Client: Let's start with the two sequences. The target is the transcriptional regulator MntR from Flavobacterium, possibly one domain of it: MTPSEQEYLKQIYLYTHKQNENVSTNALALLVSTKASSVTDMVKKLAAKDLVVHNPYYGTSLSESGEREAIIILRRYLFWQLLLVRKLKIENVEAAALATQLQAVNSDMLSEKLFAFLDCPRHDIFGKFIPGSPDRK
The binder is a nanobody of 118 residues, and its starting design reads: QVQLVEYGGGSVQAGGYLRLSCVASGSLSSFNVAGWYRQAPGKERELVASITFTGSTNYADSVKGRFTISRDNAKNTVYLQMNSLKPEDTAVYYCAAVRLGLFVDLYWGQGTQVTVSS
Where does it sit?

Consultant: On a patch of target helices and nearby loops. Both chains are numbered sequentially as shown, not by an antibody scheme. The binder's third loop, CDR3, covers the target's Leu14, Tyr15 and Leu31: its Val104 packs there, while its Asp105 forms a salt bridge with the target's Lys18. Its Val33, in CDR1, packs on the target's Leu30. In CDR2, its Phe53 rests on the target's Val93, and its Asn58 side chain hydrogen-bonds to the backbone of Ser33. The framework helps too: Tyr37, Arg45 and Leu47 reach the target's Asn26, and Asp61 pairs with Lys35. All of this is modelled, and the binding effects that follow are likewise computed estimates, which only experiments could confirm.

Client: Trial 1 combines Y59E in CDR2 with L102N in CDR3. Does the variant lose affinity for the target?

Consultant: No, it is predicted to gain affinity, so both mutations are carried forward. Residue 59 only grazes the target's Lys35, before and after. Leu102 packs on Lys128; Asn102 instead packs on Leu78, Asp124 and Phe126 and hydrogen-bonds to Gln81 and Asp124. Asn's polarity may suit this polar spot better, though the trial doesn't separate the two mutations.

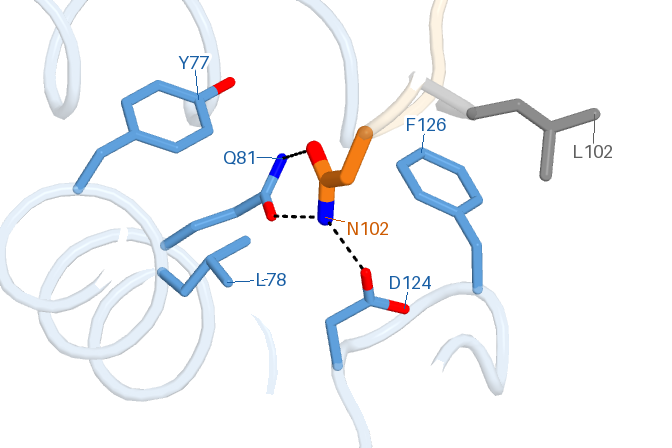
L102N with the old binder laid onto the new pose, the old side chain gray and the new one orange, beside the target's Tyr77, Leu78, Gln81, Asp124 and Phe126 in blue. The close-ups each come from a single predicted structure, whose polar contacts are dashed; the discussion ignores those that don't recur across predictions.

Client: Trial 2 makes F53G in CDR2, and N102A and L106F in CDR3. Is this a weaker or stronger partner for the target?

Consultant: Apparently neither: predicted binding is about the same, and the running best stays. Gly53 has no side chain to pack on the target's Val93. Ala102 loses the side-chain hydrogen bonds to Gln81 and Asp124, though its backbone bonds to Asp124. Phe106 now packs on Tyr15, Leu30 and Leu31, where Leu106 only brushes Leu30. That added aromatic surface may offset the losses.

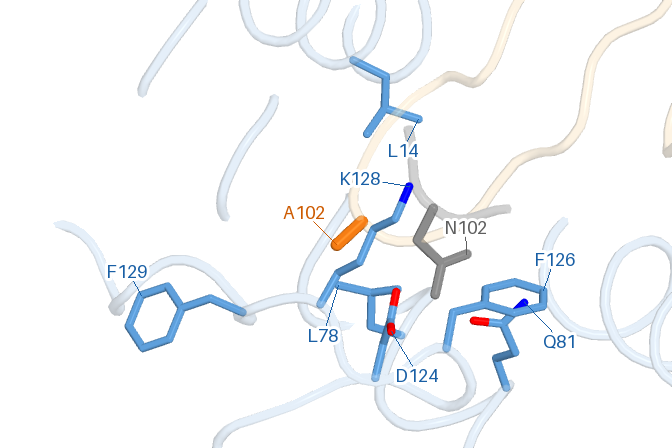
N102A near the target's Leu14, Leu78, Gln81, Asp124, Phe126, Lys128 and Phe129.

Client: Trial 3 brings A34F in CDR1, with L100Q and F103P in CDR3. Does it represent an improvement in binding?

Consultant: Yes, a predicted improvement, and all three mutations are carried forward. Leu100 packs on the target's Asn92, Val93 and Phe126; Gln100 gives that up for side-chain hydrogen bonds to Gln11 and to the backbone of Leu31. Pro103 keeps the packing on Lys18 but not on Lys128, and residue 34 touches Leu30 only lightly either way. Asn102 shifts, trading its hydrogen bonds for packing on Leu14. Gln's ability to hydrogen-bond is a plausible reason for the gain, but no single mutation can claim it.

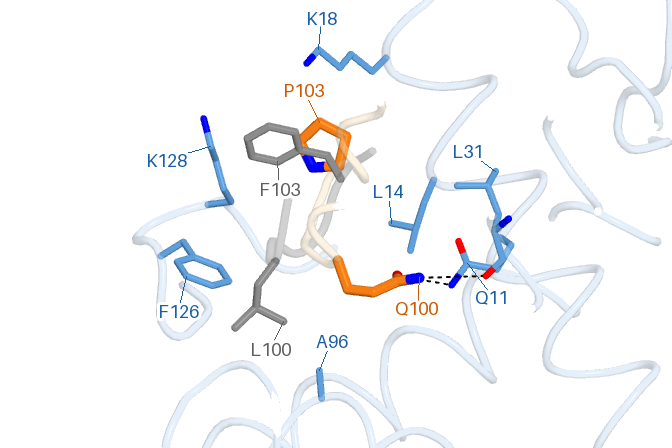
L100Q and F103P near the target's Gln11, Leu14, Lys18, Leu31, Ala96, Phe126 and Lys128.

Client: Trial 4 changes two neighbours in CDR3, V104F and D105Q. Does the variant lose affinity?

Consultant: Yes, affinity is predicted to drop, so neither mutation is kept. Val104 packs on the target's Leu14, Tyr15 and Leu31, but Phe104 merely grazes Leu14. Gln105, being neutral, cannot keep Asp105's salt bridge with Lys18. Phe may simply be too bulky for Val's place, though the two changes aren't separated.

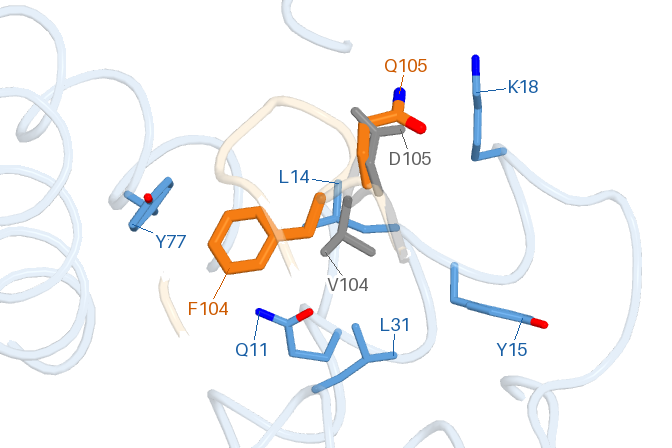
V104F and D105Q near the target's Gln11, Leu14, Tyr15, Lys18, Leu31 and Tyr77.

Client: Trial 5 tests F53W in CDR2 together with Q100M and N102L in CDR3. Weaker or stronger?

Consultant: Much weaker, according to the prediction, and the running best stands. Trp53 packs on the target's Val93, Glu94 and Ala97 just as Phe53 does. Met100 loses both of Gln100's hydrogen bonds, to Gln11 and to the Leu31 backbone. Leu102 adds packing on Leu78 and Lys128, yet Val104 lets go of Tyr15 and Leu31. Met cannot replace Gln's side-chain hydrogen bonds, which may explain part of the loss.

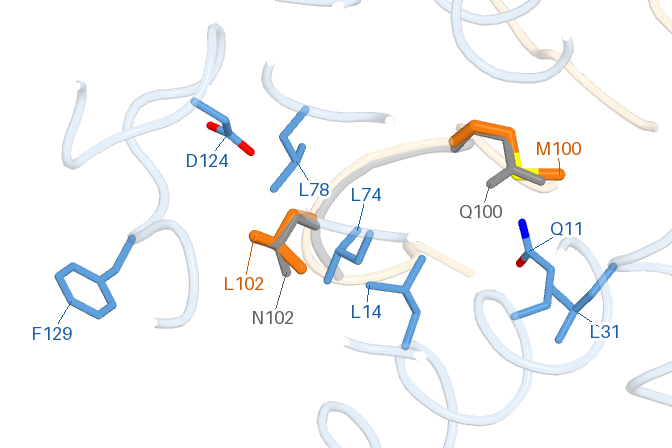
Q100M and N102L near the target's Gln11, Leu14, Leu31, Leu74, Leu78, Asp124 and Phe129.

Client: Trial 6 has V33I in CDR1, with F53W and T54D in CDR2. Is it an improvement?

Consultant: No; predicted binding is neither better nor worse, and nothing is carried forward. Ile33 keeps the packing on the target's Leu30 and adds Leu31. Trp53 holds the same three residues as Phe53, and residue 54 has no lasting contact in either form. These are like-for-like swaps, nonpolar for nonpolar and aromatic for aromatic, which fits the small effect.

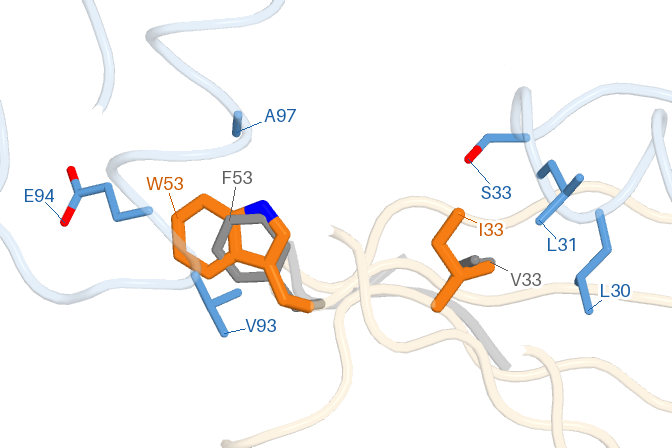
V33I and F53W near the target's Leu30, Leu31, Ser33, Val93, Glu94 and Ala97.

Client: Trial 7 pairs F31L in CDR1 with A96V in CDR3. Does affinity fall?

Consultant: Yes, affinity is predicted to be lost, and both mutations are dropped. Residue 31 lightly touches the target's Val93 either way. Val96 packs on Leu30 more fully than Ala96, but Gln100 loses its bond to Gln11, and Val104 loses Tyr15 and Leu31. The larger Val may push CDR3 out of place; that is a guess, since F31L changes too.

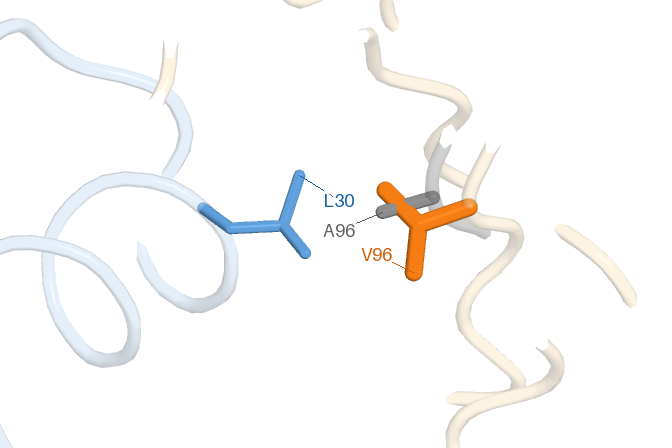
A96V near the target's Leu30.

Client: Trial 8 puts E59D in CDR2 and V104W in CDR3. Is this partner weaker or stronger?

Consultant: Much weaker, by the prediction, so the running best is unchanged. Asp59 still just grazes the target's Lys35. Trp104 packs on Gln11, Leu14 and Leu31 but not on Tyr15, while Gln100 loses its hydrogen bonds to Gln11 and the Leu31 backbone. As with Phe in trial 4, the bulk of Trp is the likelier problem.

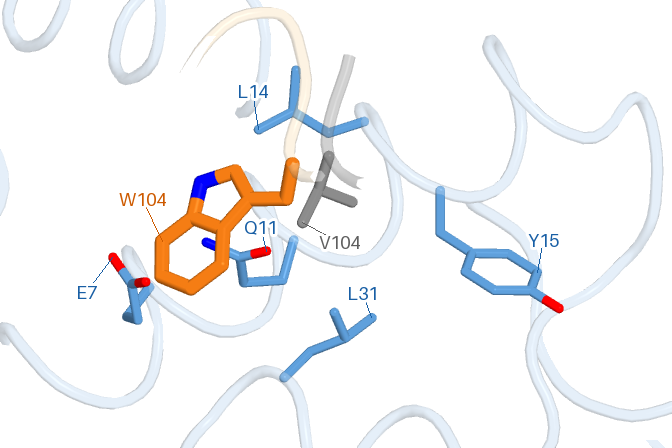
V104W near the target's Glu7, Gln11, Leu14, Tyr15 and Leu31.

Client: Trial 9 introduces V33N in CDR1 and G101R in CDR3. Does it improve binding?

Consultant: Yes, it is a predicted improvement, and both mutations join the running best. Val33 packs on the target's Leu30; Asn33 instead hydrogen-bonds to Ser33 and to the backbone of Leu30 and Leu31. Arg101 packs on Phe126, which Gly101 only grazes. Val104 also gains a backbone-to-backbone bond with Leu14, though Gln100 gives up its bond to the Leu31 backbone. Asn's polar side chain can use backbone groups that Val cannot, but the credit may equally belong to Arg101.

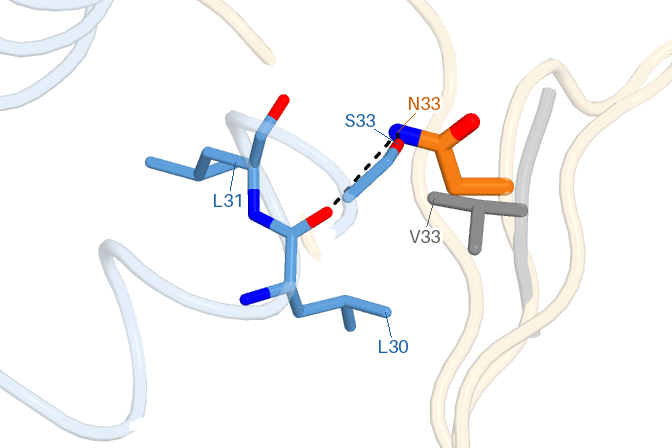
V33N near the target's Leu30, Leu31 and Ser33.

Client: Trial 10 makes N33I in CDR1 and L106F in CDR3. Is affinity lost?

Consultant: No, affinity is predicted to hold steady, and the running best stays as it is. Ile33 swaps Asn33's hydrogen bonds for packing on the target's Leu30 and Leu31. Phe106 packs on Ala27, Leu30 and Leu31, which Leu106 at most grazes. Added nonpolar contact may make up for the lost hydrogen bonds, so Asn33 does not look indispensable.

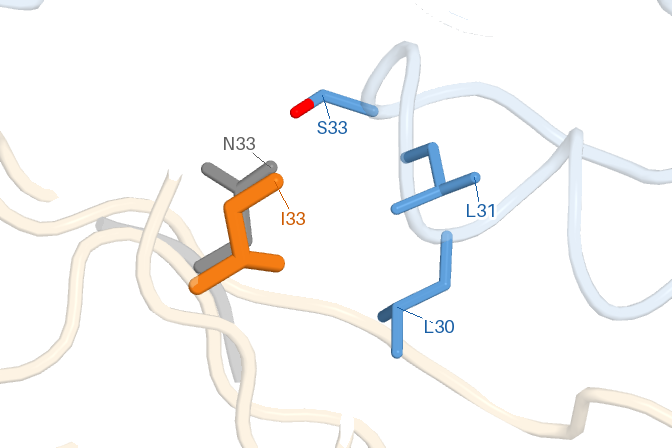
N33I near the target's Leu30, Leu31 and Ser33.

Client: Trial 11 takes N102F and P103I, side by side in CDR3. Weaker or stronger?

Consultant: Much weaker, it is predicted, and both are dropped. Asn102 packs on the target's Leu14; Phe102 turns to Phe126 and Lys128. Ile103 packs on Lys18, which Pro103 only grazes. Gln100 even gains a bond to Tyr77, but Val104 loses its backbone bond with Leu14, and Asn33 its bond to Ser33. Two bulkier side chains may disturb the loop, yet the contacts alone don't account for so large a drop.

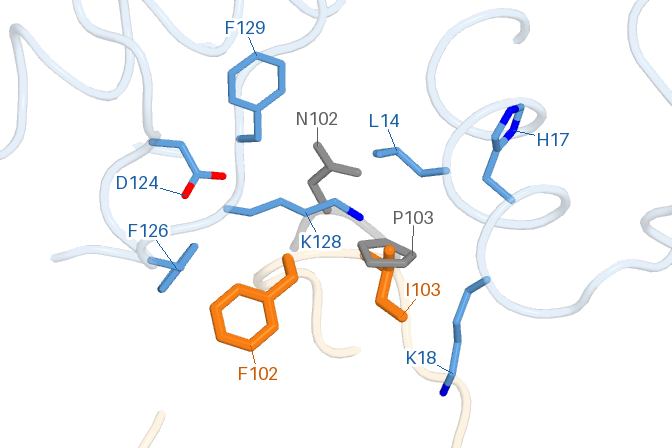
N102F and P103I near the target's Leu14, His17, Lys18, Asp124, Phe126, Lys128 and Phe129.

Client: Trial 12 carries N33D and F34R in CDR1, and Q100E in CDR3. Is it an improvement?

Consultant: No, it is a large predicted regression. Asp33 loses Asn33's hydrogen bonds and only grazes the target's Ser33. Arg34, like Phe34, barely reaches Leu30. Glu100 loses the bond to Gln11, and Arg101 no longer packs on Phe126. All three mutations put a charge where the side chain was neutral, a probable cost near so much nonpolar surface.

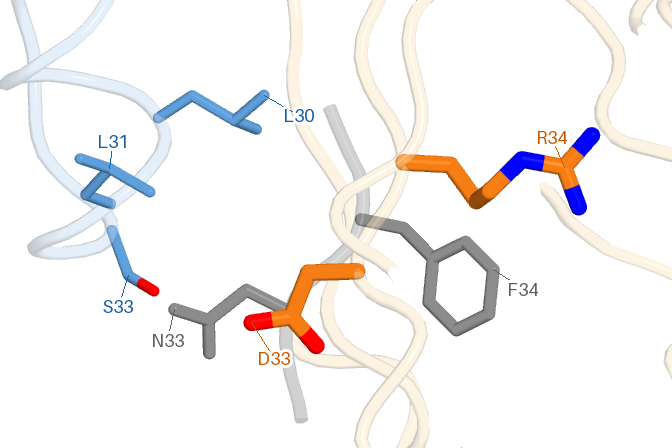
N33D and F34R near the target's Leu30, Leu31 and Ser33.

Client: Trial 13 has S30K and F31A in CDR1, again with Q100E in CDR3. Does the variant lose affinity?

Consultant: Yes, a large loss is predicted, and the running best remains. Lys30 touches the target's Val93 as lightly as Ser30 does, and Ala31 loses Phe31's light touch there. Glu100 again lacks the bond to Gln11, and Val104 loses its backbone bond with Leu14 and its packing on Tyr15. The negative charge of Glu100 is a fair suspect, being common to both trials, but neither isolates it.

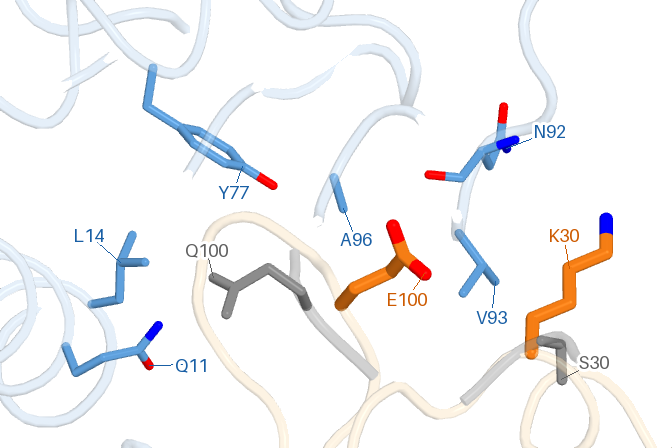
Q100E and S30K near the target's Gln11, Leu14, Tyr77, Asn92, Val93 and Ala96.

Client: Trial 14 changes CDR1 only, with F31Y and G35M. Weaker or stronger?

Consultant: Far weaker, the prediction suggests, and neither mutation is kept. In the running best, Phe31 lightly touches the target's Val93 and Gly35 lightly touches Leu30. For the variant, the modelled placement is too uncertain to read contacts from, so they can't explain the result. Met is far larger than Gly, which may be a problem at position 35.

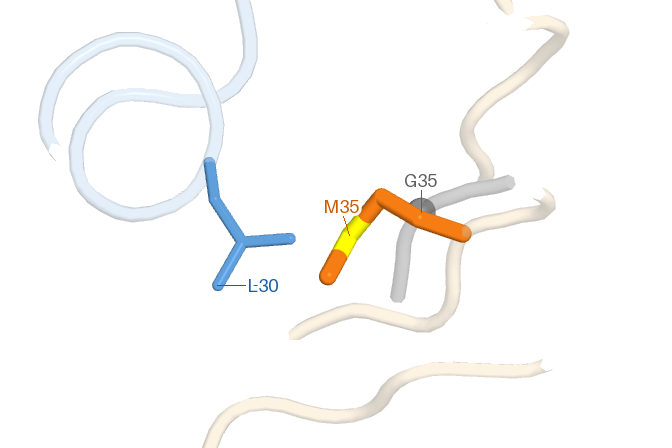
G35M near the target's Leu30.

Client: Trial 15 spreads out: F34Y in CDR1, E59I in CDR2 and D105F in CDR3. Does it improve binding?

Consultant: No; predicted binding is neither better nor worse, so the running best stands. Residues 34 and 59 keep their light touches on the target's Leu30 and Lys35. Residue 105 has no lasting contact before or after, as Asp105's early salt bridge is already absent from the running best. Leu106 gains packing on Ala27 and Leu30. Changes at such lightly engaged positions plausibly matter little.

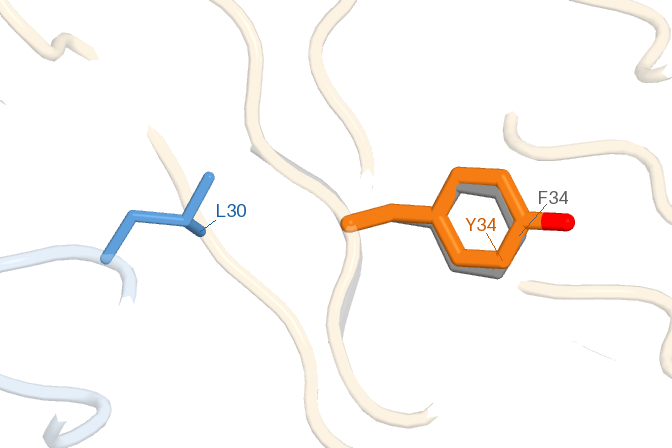
F34Y near the target's Leu30.

Client: Which design is the overall best, then?

Consultant: The one from trial 9, predicted to bind far better than the start. It carries V33N, A34F, Y59E, L100Q, G101R, L102N and F103P: QVQLVEYGGGSVQAGGYLRLSCVASGSLSSFNNFGWYRQAPGKERELVASITFTGSTNEADSVKGRFTISRDNAKNTVYLQMNSLKPEDTAVYYCAAVRQRNPVDLYWGQGTQVTVSS

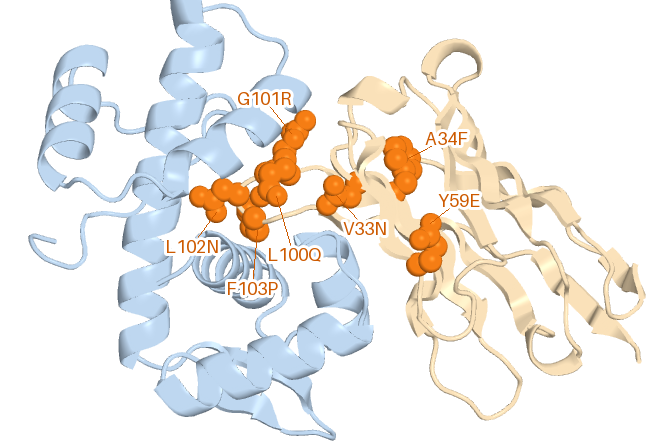
The whole final complex, target pale blue and binder pale orange, with the side chains that differ from the start as orange spheres.

Client: So what does this target want from a binder?

Consultant: The predictions favor a compact, nonpolar residue at 104, where Val packs on the target's Leu14, Tyr15 and Leu31; Phe and Trp both appear in losing trials. At 100 they favor neutral, polar Gln, bonded to Gln11; Met and Glu appear only in large losses, always with other mutations. Position 33 accepts Asn for hydrogen bonds or Ile for packing, while Asp is suspect. At 53, an aromatic side chain suits Val93 and Glu94, with Trp about as good as Phe.

At 102, Asn or Ala seems safer than Leu or Phe, and at 103 Pro looks better than Ile, though none of these is isolated. Arg101, packed on Phe126, arrives in a winning pair and is worth keeping. Around these, the framework contacts with Asn26, Asn58's bond to the Ser33 backbone and Asp61's salt bridge with Lys35 persist in the best design and are never mutated here, so their worth is untested. What to avoid, with due doubt, is bulk at 104 and 35, and new charge at 33 and 100.